The target was dihydrolipoamide acyltransferase from Clostridia.

Target sequence: MEKAQLLNTTFTFEQVVTEDMTASKGVPGTPDVFGTPMLVMMVENTCFKCMAQAAEEGEVSVGVTVDITHSSPTPVGMKVVCTAKVEKVDKKILTFSFEVKDEAGVIGTGTHVRAYVQKAKIEAKAAAKFNK

Starting nanobody, numbered sequentially along the chain: QVQLQESGGGLEQPGGSLRLSCATSGVDLDEYFVGWYRQAPGKQRELVATFLSRSAWSYADFVEGRFTISRDNAKNTVYLQMNGLRPEDTAVYYCHAGEYRERTGLVDRYWGQGTQVTVSS

A model of the two together, with the target as the first chain:
């Protein structure tokens, strides 16, 4: 599958909010509702699986930017659904728009940019920082 | 051993409907990318719709809400409900299974024999 064929495709991922996904689990004292870091992770996972379809041998994707507005709280036990669309394909860089809803409506929107990289090369580049 | 067998193709009128079935064996429907591609004469094979996991799926832009992918895990079968058929949907439709490994991504692809869908103009 060519990377350009991903343009304008849509991707949907759903999950139920668990207690491990709350803001208070990550930052004590915050509310017991679906945490913003977990919303970001949901968006990244959705977009990662999208890009896996056109990955070459040894390629994975990594996040470049996340621009998100988290606008409404969601309780534990409620379903959340992320829908993402590939808005741009620039060689190995993809731009996504996304919307996340719970059972009452929109809870998050934004854009996300990811790049294809060779997994082994990125890991080696990171490890090489210990040498300088 | 992965096996994929399509059925349900045929001739339809514009605006008509067809339901394609893909019987699978040796495929983990919750972990593999399992779905449908199509190839029209003189064109490259292109994605129609696919599951990406138990809880994730994708549709190509041209589907425009007309097709619905579904599955029955008890029967090891994936379906494509095709409504609002158009002449440009004429193609051979292939079931596809992509073996997905969390640490390495898609490692192997498997294809069925294809089923012909023809929409008269």
């Amino acid at each position: 599958m060519e990377k350009a064929q991903l343009l304008n495709t849509t991707f949907t991922f759903e999950q139920v909010v668990t207690e491990d996904m709350t803001a208070s689990k990550g930052v004590p004292g915050t509310p017991d509702v679906f945490g913003t870091p977990m919303l970001v992770m949901m968006v990244e996972n959705t977009c990662f699986k999208c890009m896996a379809q056109a990955a070459e041998e040894g390629e994975v994707s990594v996040g470049v930017t996340v621009d998100i507005t988290h606008s409404s709280p969601t309780p534990v036990g409620m379903k959340v659904v992320c829908t993402a669309k590939v808005e741009k394909v620039d060689k190995k860089i993809l731009t996504f728009s996304f919307e996340v809803k719970d059972e009452a409506g929109v809870i998050g929107t934004g854009t996300h940019v990811r790049a294809y990289v060779q997994k082994a090369k990125i890991e080696a580049k990171a490890a090489a920082k210990f040498n300088k | 051993q992965v096996q994929l067998q399509e059925s349900g193709g045929g001739l339809e009128q514009p605006g008509g409907s067809l339901r394609l079935s893909c019987a699978t064996s040796g495929v983990d429907l919750d972990e593999y990318f399992v779905g449908w591609y199509r190839q029209a004469p003189g064109k490259q094979r292109e994605l129609v719709a696919t599951f990406l996991s138990r809880s994730a799926w994708s549709y190509a832009d041209f589907v425009e809400g007309r097709f619905t992918i579904s599955r029955d895990n008890a029967k090891n079968t994936v379906y494509l409900q095709m409504n609002g058929l158009r002449p440009e949907d004429t193609a051979v439709y292939y079931c596809h299974a992509g073996e997905y490994r969390e640490r390495t991504g898609l490692v192997d692809r498997y294809w069925g024999q294809g089923t012909q869908v023809t929409v008269s103009s």

Every structure and binding outcome described here was predicted by computer rather than measured.

The first design made four replacements in the starting nanobody, the initial parent sequence: F33T in CDR1 and Y100N, R103Y and L106I in CDR3. Predicted binding was far weaker. In the parent, binder F33 lay against target A52 and Q53, and binder Y100 against target F48. The variant could not be placed reliably, but exchanging both rings for small polar groups plausibly removed useful packing. The replacements were discarded.

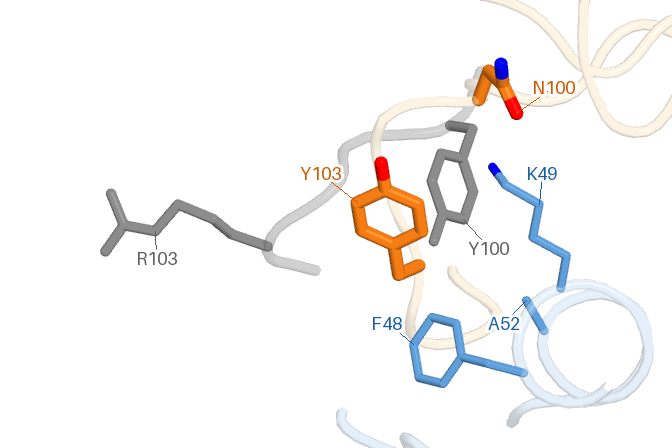
R103Y and Y100N overlaid on the parent pose near target F48, K49 and A52, with old side chains gray, new ones orange and target residues blue. Here and below, any dashes link polar atoms that lie close in one sampled model; some don't hold up in repeat predictions, and the text doesn't count them.

Y100D and R109Y, both in CDR3, had a strongly negative predicted effect. No dependable complex emerged. Aspartate would be a poor substitute for the ring beside target F48, and tyrosine might not reproduce the hydrogen bond from binder R109 to the backbone of target Q53. The parent sequence stayed as it was.

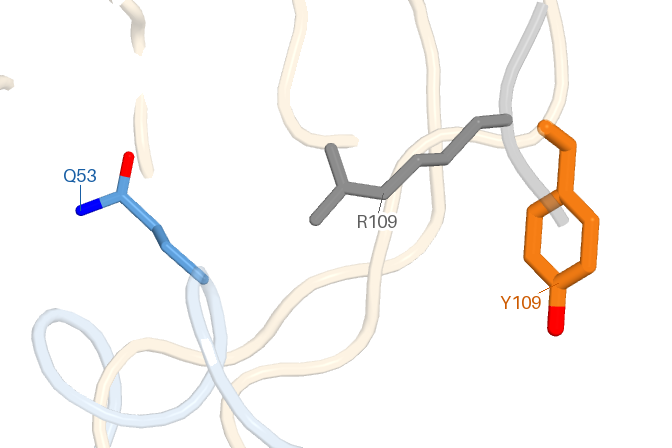
R109Y overlaid on the parent pose beside target Q53.

With G98L and D108Y in CDR3, predicted binding was stronger. Binder G98 had made no lasting contact, whereas leucine reached target Q53. Binder Y100 also gained packing against target A52 and A55 and a hydrogen bond to the E59 backbone, although binder L52 left target F11. Position 108 had no stable contact in either form, making leucine the likelier contributor, though it was not tested alone. Both replacements entered the parent sequence.

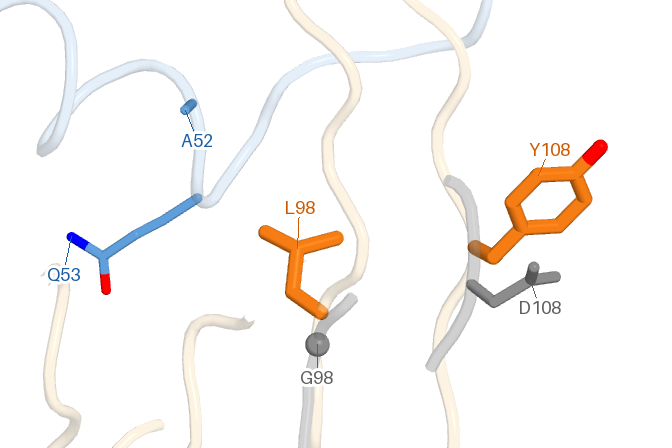
G98L and D108Y with target A52 and Q53.

The next design paired F33W in CDR1 with L106K in CDR3, and its predicted binding was much weaker. Tryptophan kept the contacts with target A52 and Q53 and added K49, while lysine settled against target E57, which leucine had only grazed. Binder Y100, however, lost target A55. The additions may have displaced CDR3, but the contacts did not clearly explain so large a drop. Neither replacement was kept.

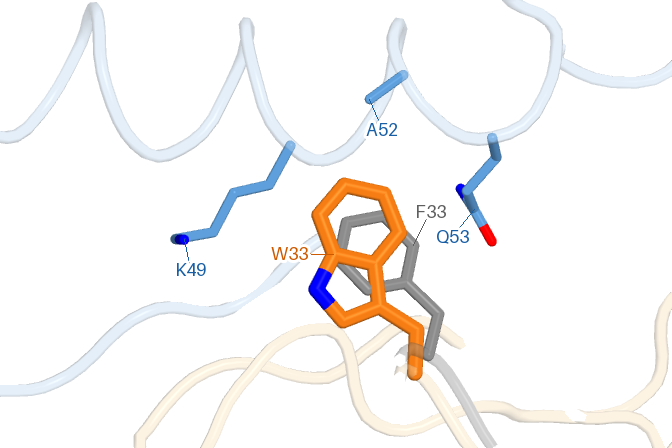
F33W beside target K49, A52 and Q53.

Two CDR2 replacements, S53Y and S55Y, gave a large negative predicted effect and were dropped. Binder Y53 found no stable partner, and Y55 merely repeated serine's packing against target F13 and E14 and its backbone pairing with E14. Elsewhere, binder L52 lost target Q53, while contacts with target F11 and a salt bridge from binder E102 to target K49 appeared. These mixed changes left the result unexplained.

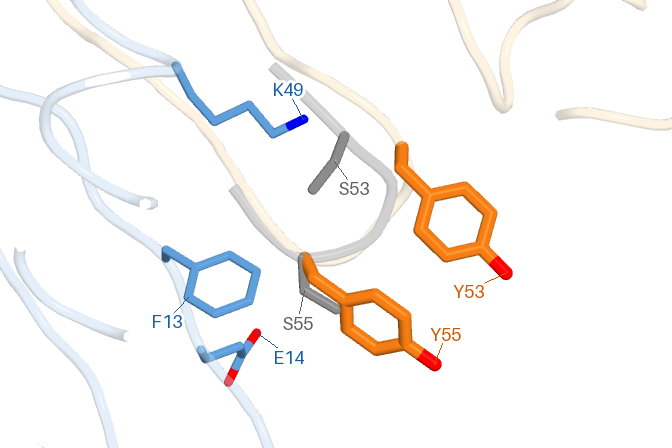
S55Y and S53Y with target F13, E14 and K49.

E102P, alone in CDR3, strengthened predicted binding. Glutamate and proline both rested against target F48, so no new contact accounted for the gain. Proline restricts backbone motion and carries no charge, and it may have steadied the loop or offered a better neighbor to the aromatic ring. P102 joined the parent sequence.

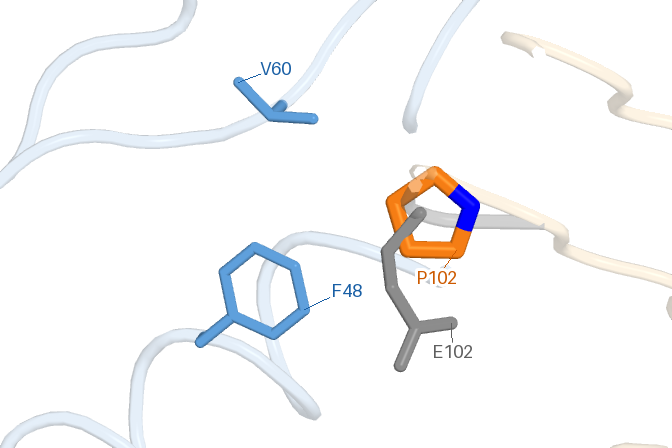
E102P near target F48 and V60.

When F33Y in CDR1 was combined with P102W in CDR3, predicted binding became far weaker. The new tyrosine added a hydrogen bond to the backbone of target K49. Tryptophan, though, lay against target K119 instead of F48, and binder V107 lost target E56 and E57. This suggested that the bulky ring had rearranged CDR3, although the two effects were not separated. The parent sequence was retained.

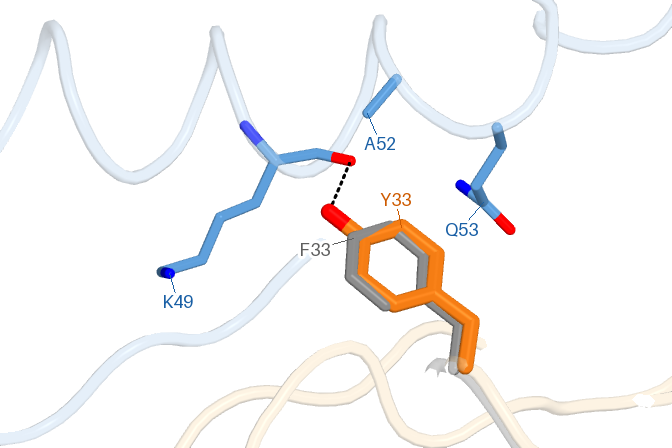
F33Y beside target K49, A52 and Q53.

For S58R in CDR2 with Y100F in CDR3, the predicted effect was strongly negative, and neither was adopted. The variant had no reliable placement. In the parent, binder S58 hydrogen-bonded to the backbone of target T10 and sat against F11, a site where arginine might be too long. Phenylalanine lacked the hydroxyl through which binder Y100 had bonded to the backbone of target E59.

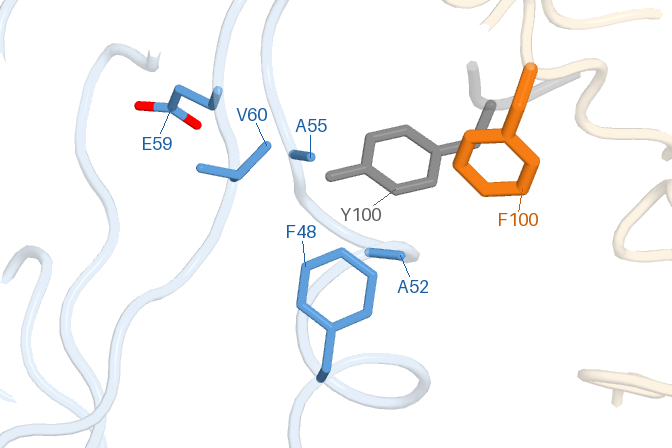
Y100F overlaid on the parent pose among target F48, A52, A55 and E59.

S58R was then paired with its CDR2 neighbor Y59M, giving much weaker predicted binding. Arginine touched target T9, F11 and Q53 and hydrogen-bonded to Q53, but both binder positions lost their bonds to the target T10 backbone. Binder F33 also lost target Q53, and framework residues R45 and L47 lost target Q5 and M1, respectively. The new contacts apparently could not offset a loosened strand pairing, and the design was set aside.

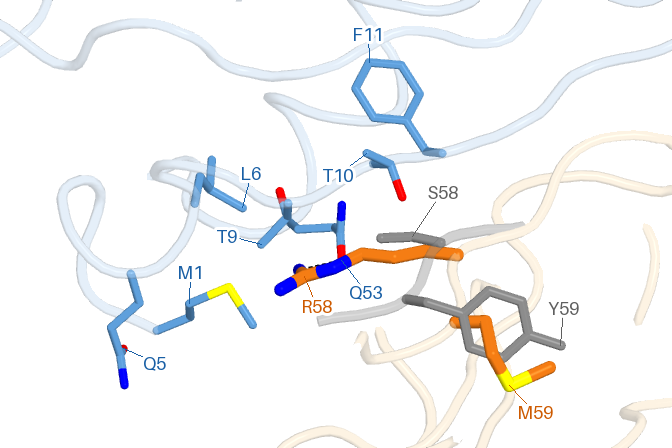
S58R and Y59M with target T9, T10, F11 and Q53.

A design carrying F33Y in CDR1, R54E and S55T in CDR2, and E99L in CDR3 had a positive predicted effect. Binder Y33 kept target A52 and Q53, added F11 and K49, and hydrogen-bonded to the K49 backbone. Binder T55 preserved the backbone pairing with target E14, while positions 54 and 99 made no steady contact. Binder A56 shifted from target F13 to F11, and binder R109 gained a bond to the target A55 backbone. Tyrosine offered the most visible explanation, hinting that P102W had caused the earlier loss, but its contribution was not isolated. All four replacements were carried forward.

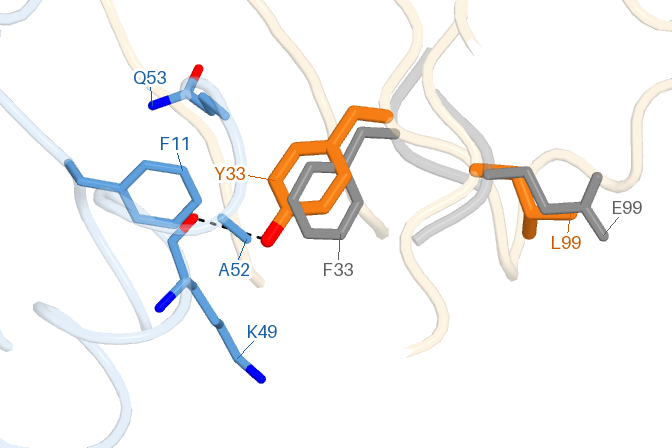
F33Y and E99L with target F11, K49, A52 and Q53.

W57Y in CDR2 and L106V in CDR3 made predicted binding stronger. Like tryptophan, tyrosine paired its backbone with target T12 and packed against that residue, but it hydrogen-bonded to target E14 where tryptophan had only rested on it. A hydroxyl plausibly suited this acidic neighbor. Binder V106 had no lasting contact, although adjacent V107 gained target A55. This design became the parent sequence.

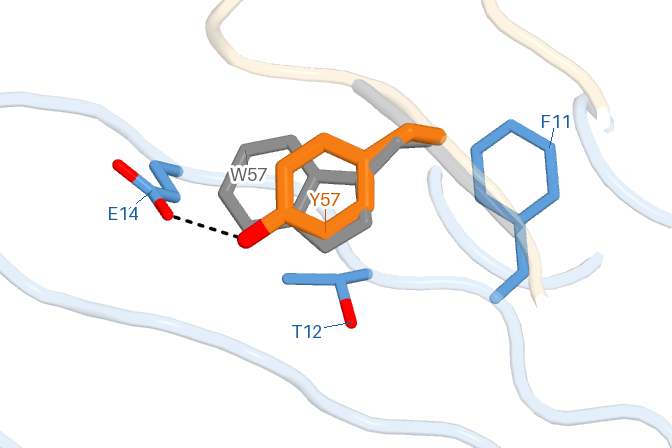
W57Y beside target F11, T12 and E14.

Y33A in CDR1, together with E54D, Y57V and S58R in CDR2, left predicted binding far weaker. With no trustworthy pose, the cause could only be inferred. Alanine removed the ring that spanned target F11, K49, A52 and Q53, valine removed the hydroxyl facing target E14, and arginine displaced the serine bonded to target T10. None was kept.

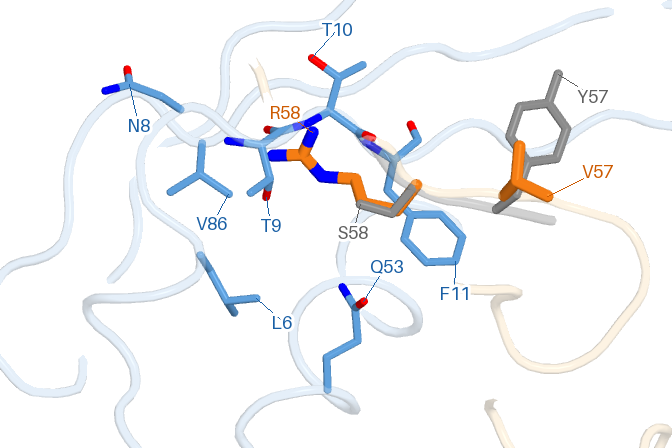
S58R and Y57V overlaid on the parent pose near target T9, T10, F11 and Q53.

The combination of T50K, A56I and Y57H in CDR2 with Y100F in CDR3 had a large negative predicted effect. Much of the packing survived, and isoleucine even added target F13. However, hydrogen bonds from binder positions 50, 57 and 100 to target Q53, E14 and E59, respectively, disappeared, as did the backbone bond between framework D61 and target N8. Packing alone seemed unable to replace these polar links. The parent sequence was unchanged.

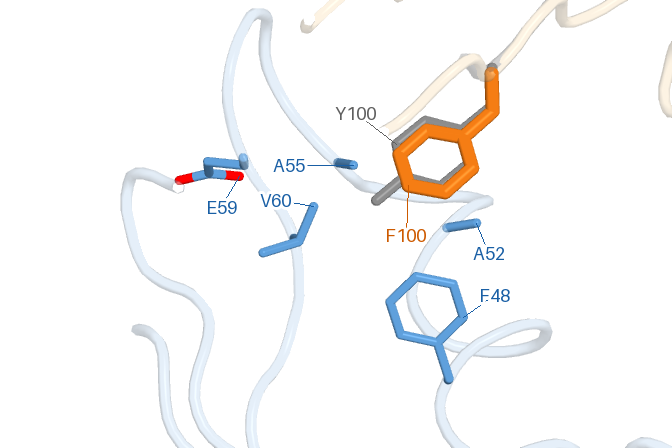
Y100F among target F48, A52, A55, E59 and V60.

With A56Y, Y57Q and S58V in CDR2 and V107N in CDR3, predicted binding was much weaker, and the design was dropped. Its position on the target was uncertain. Tyrosine may have crowded the site that binder A56 occupied against target F11 and K49, and valine could not supply serine's side-chain bond to target T10. Asparagine also put a polar group where binder V107 had packed along target A55, E56 and E57.

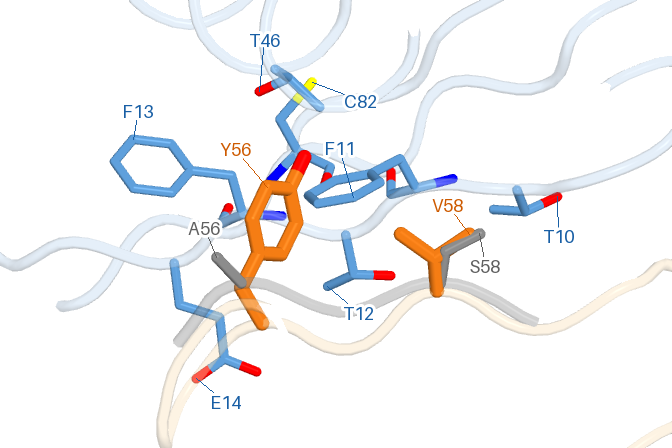
A56Y and S58V overlaid on the parent pose along target T10 to E14.

S58A in CDR2 and V107D in CDR3 weakened predicted binding sharply. Alanine still touched target F11 but lost the bond to the T10 backbone. Aspartate only brushed target E56 and E57, consistent with repulsion between like charges. Binder Y33 also lost target F11, Q53 and its bond to K49, and new contacts elsewhere, including framework Y37 with target Q53, apparently did not compensate. Both replacements were rejected.

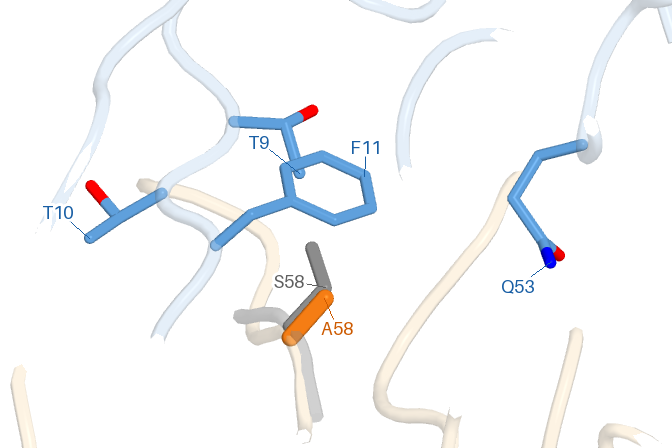
S58A near target T9, T10, F11 and Q53.

Another design combined T55R in CDR2 with Y100M, G105N and R109P in CDR3. The predicted effect was strongly negative. Arginine added a bond to the target E14 backbone, and asparagine still bonded to target G58. Yet binder M100 retained none of tyrosine's contacts, and binder P109 lost target M1 and the bonds to the Q53 and A55 backbones. Releasing these CDR3 anchors probably outweighed any gain, and the parent sequence stood.

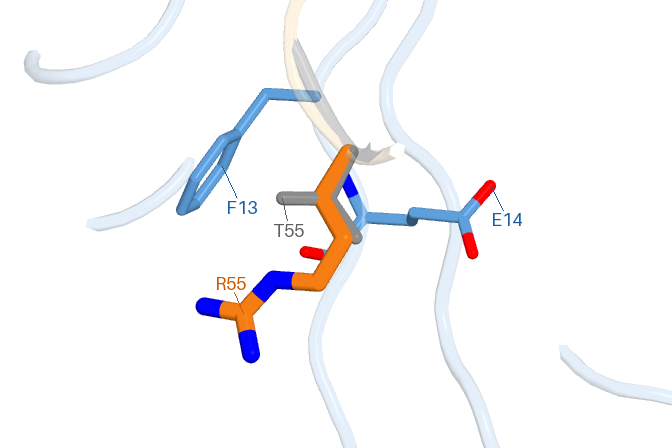
T55R beside target F13 and E14.

L52T, Y57W and S58A in CDR2, with P102E in CDR3, produced far weaker predicted binding and were not kept. Binder position 52 moved from target K49 to F11, the side-chain bonds from positions 57 and 58 to target E14 and T10 vanished, and binder T50 lost target Q53. Glutamate still touched target F48, but it reversed a replacement that had been favorable alone, so it probably contributed too.

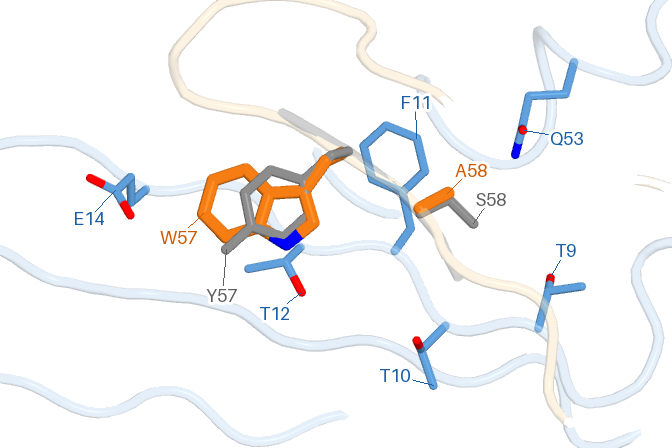
Y57W and S58A with target T10, F11, T12 and E14.

For Y57F and Y59F in CDR2 with L98P and R109N in CDR3, the predicted effect was large and negative. Both phenylalanines maintained their backbone pairing, but the side-chain bonds from binder positions 57 and 58 to target E14 and T10 were lost. Proline scarcely reached target Q53, asparagine only grazed target M1, and binder Y100 came away from target F48 and A52. Proline may have distorted the base of CDR3. The parent sequence was kept.

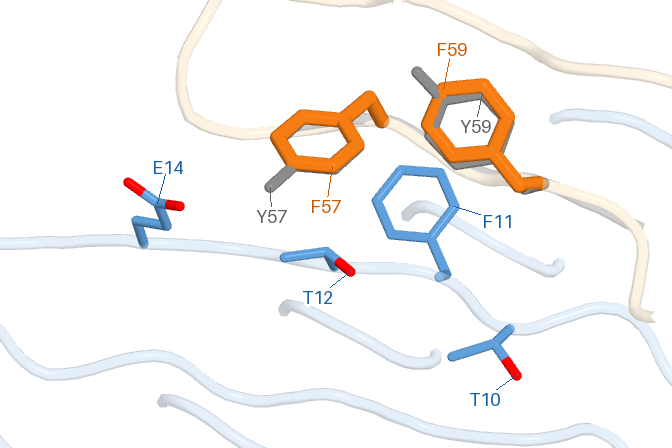
Y57F and Y59F with target T10, F11, T12 and E14.

The best design overall was the one completed by W57Y and L106V, with far stronger predicted binding than the starting nanobody. It carried F33Y, R54E, S55T, W57Y, G98L, E99L, E102P, L106V and D108Y.

Final sequence: QVQLQESGGGLEQPGGSLRLSCATSGVDLDEYYVGWYRQAPGKQRELVATFLSETAYSYADFVEGRFTISRDNAKNTVYLQMNGLRPEDTAVYYCHALLYRPRTGVVYRYWGQGTQVTVSS

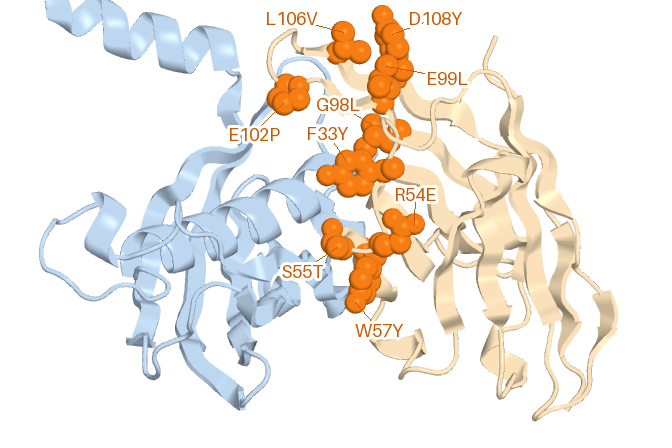
The final complex, with the target pale blue, the binder pale orange and side chains that differ from the start as orange spheres.

The predictions favored a binder that paired with the target's strand while gripping the neighboring helix. Binder T55, Y57, Y59 and D61 made backbone bonds to target E14, T12, T10 and N8, respectively. Along this stretch, the preferred side chains were a tyrosine at 57, able to bond to target E14, and a small serine at 58, able to bond to the target T10 backbone.

At the helix, the predictions favored tyrosines at binder 33 and 100, each combining ring packing with a hydrogen bond to the target backbone. They were supported by binder T50 and L98 against target Q53, binder P102 against target F48, a nonpolar binder V107 beside target E56 and E57, and binder R109 reaching the backbones of target Q53 and A55.

Most replacements were tested in groups, so the cautions remained inferences. The predictions argued against tryptophan at binder 33 or 102, bulky residues at 56 or 58, an acid at 107, proline at 98 or 109, and removing the hydroxyl at 58 or 100.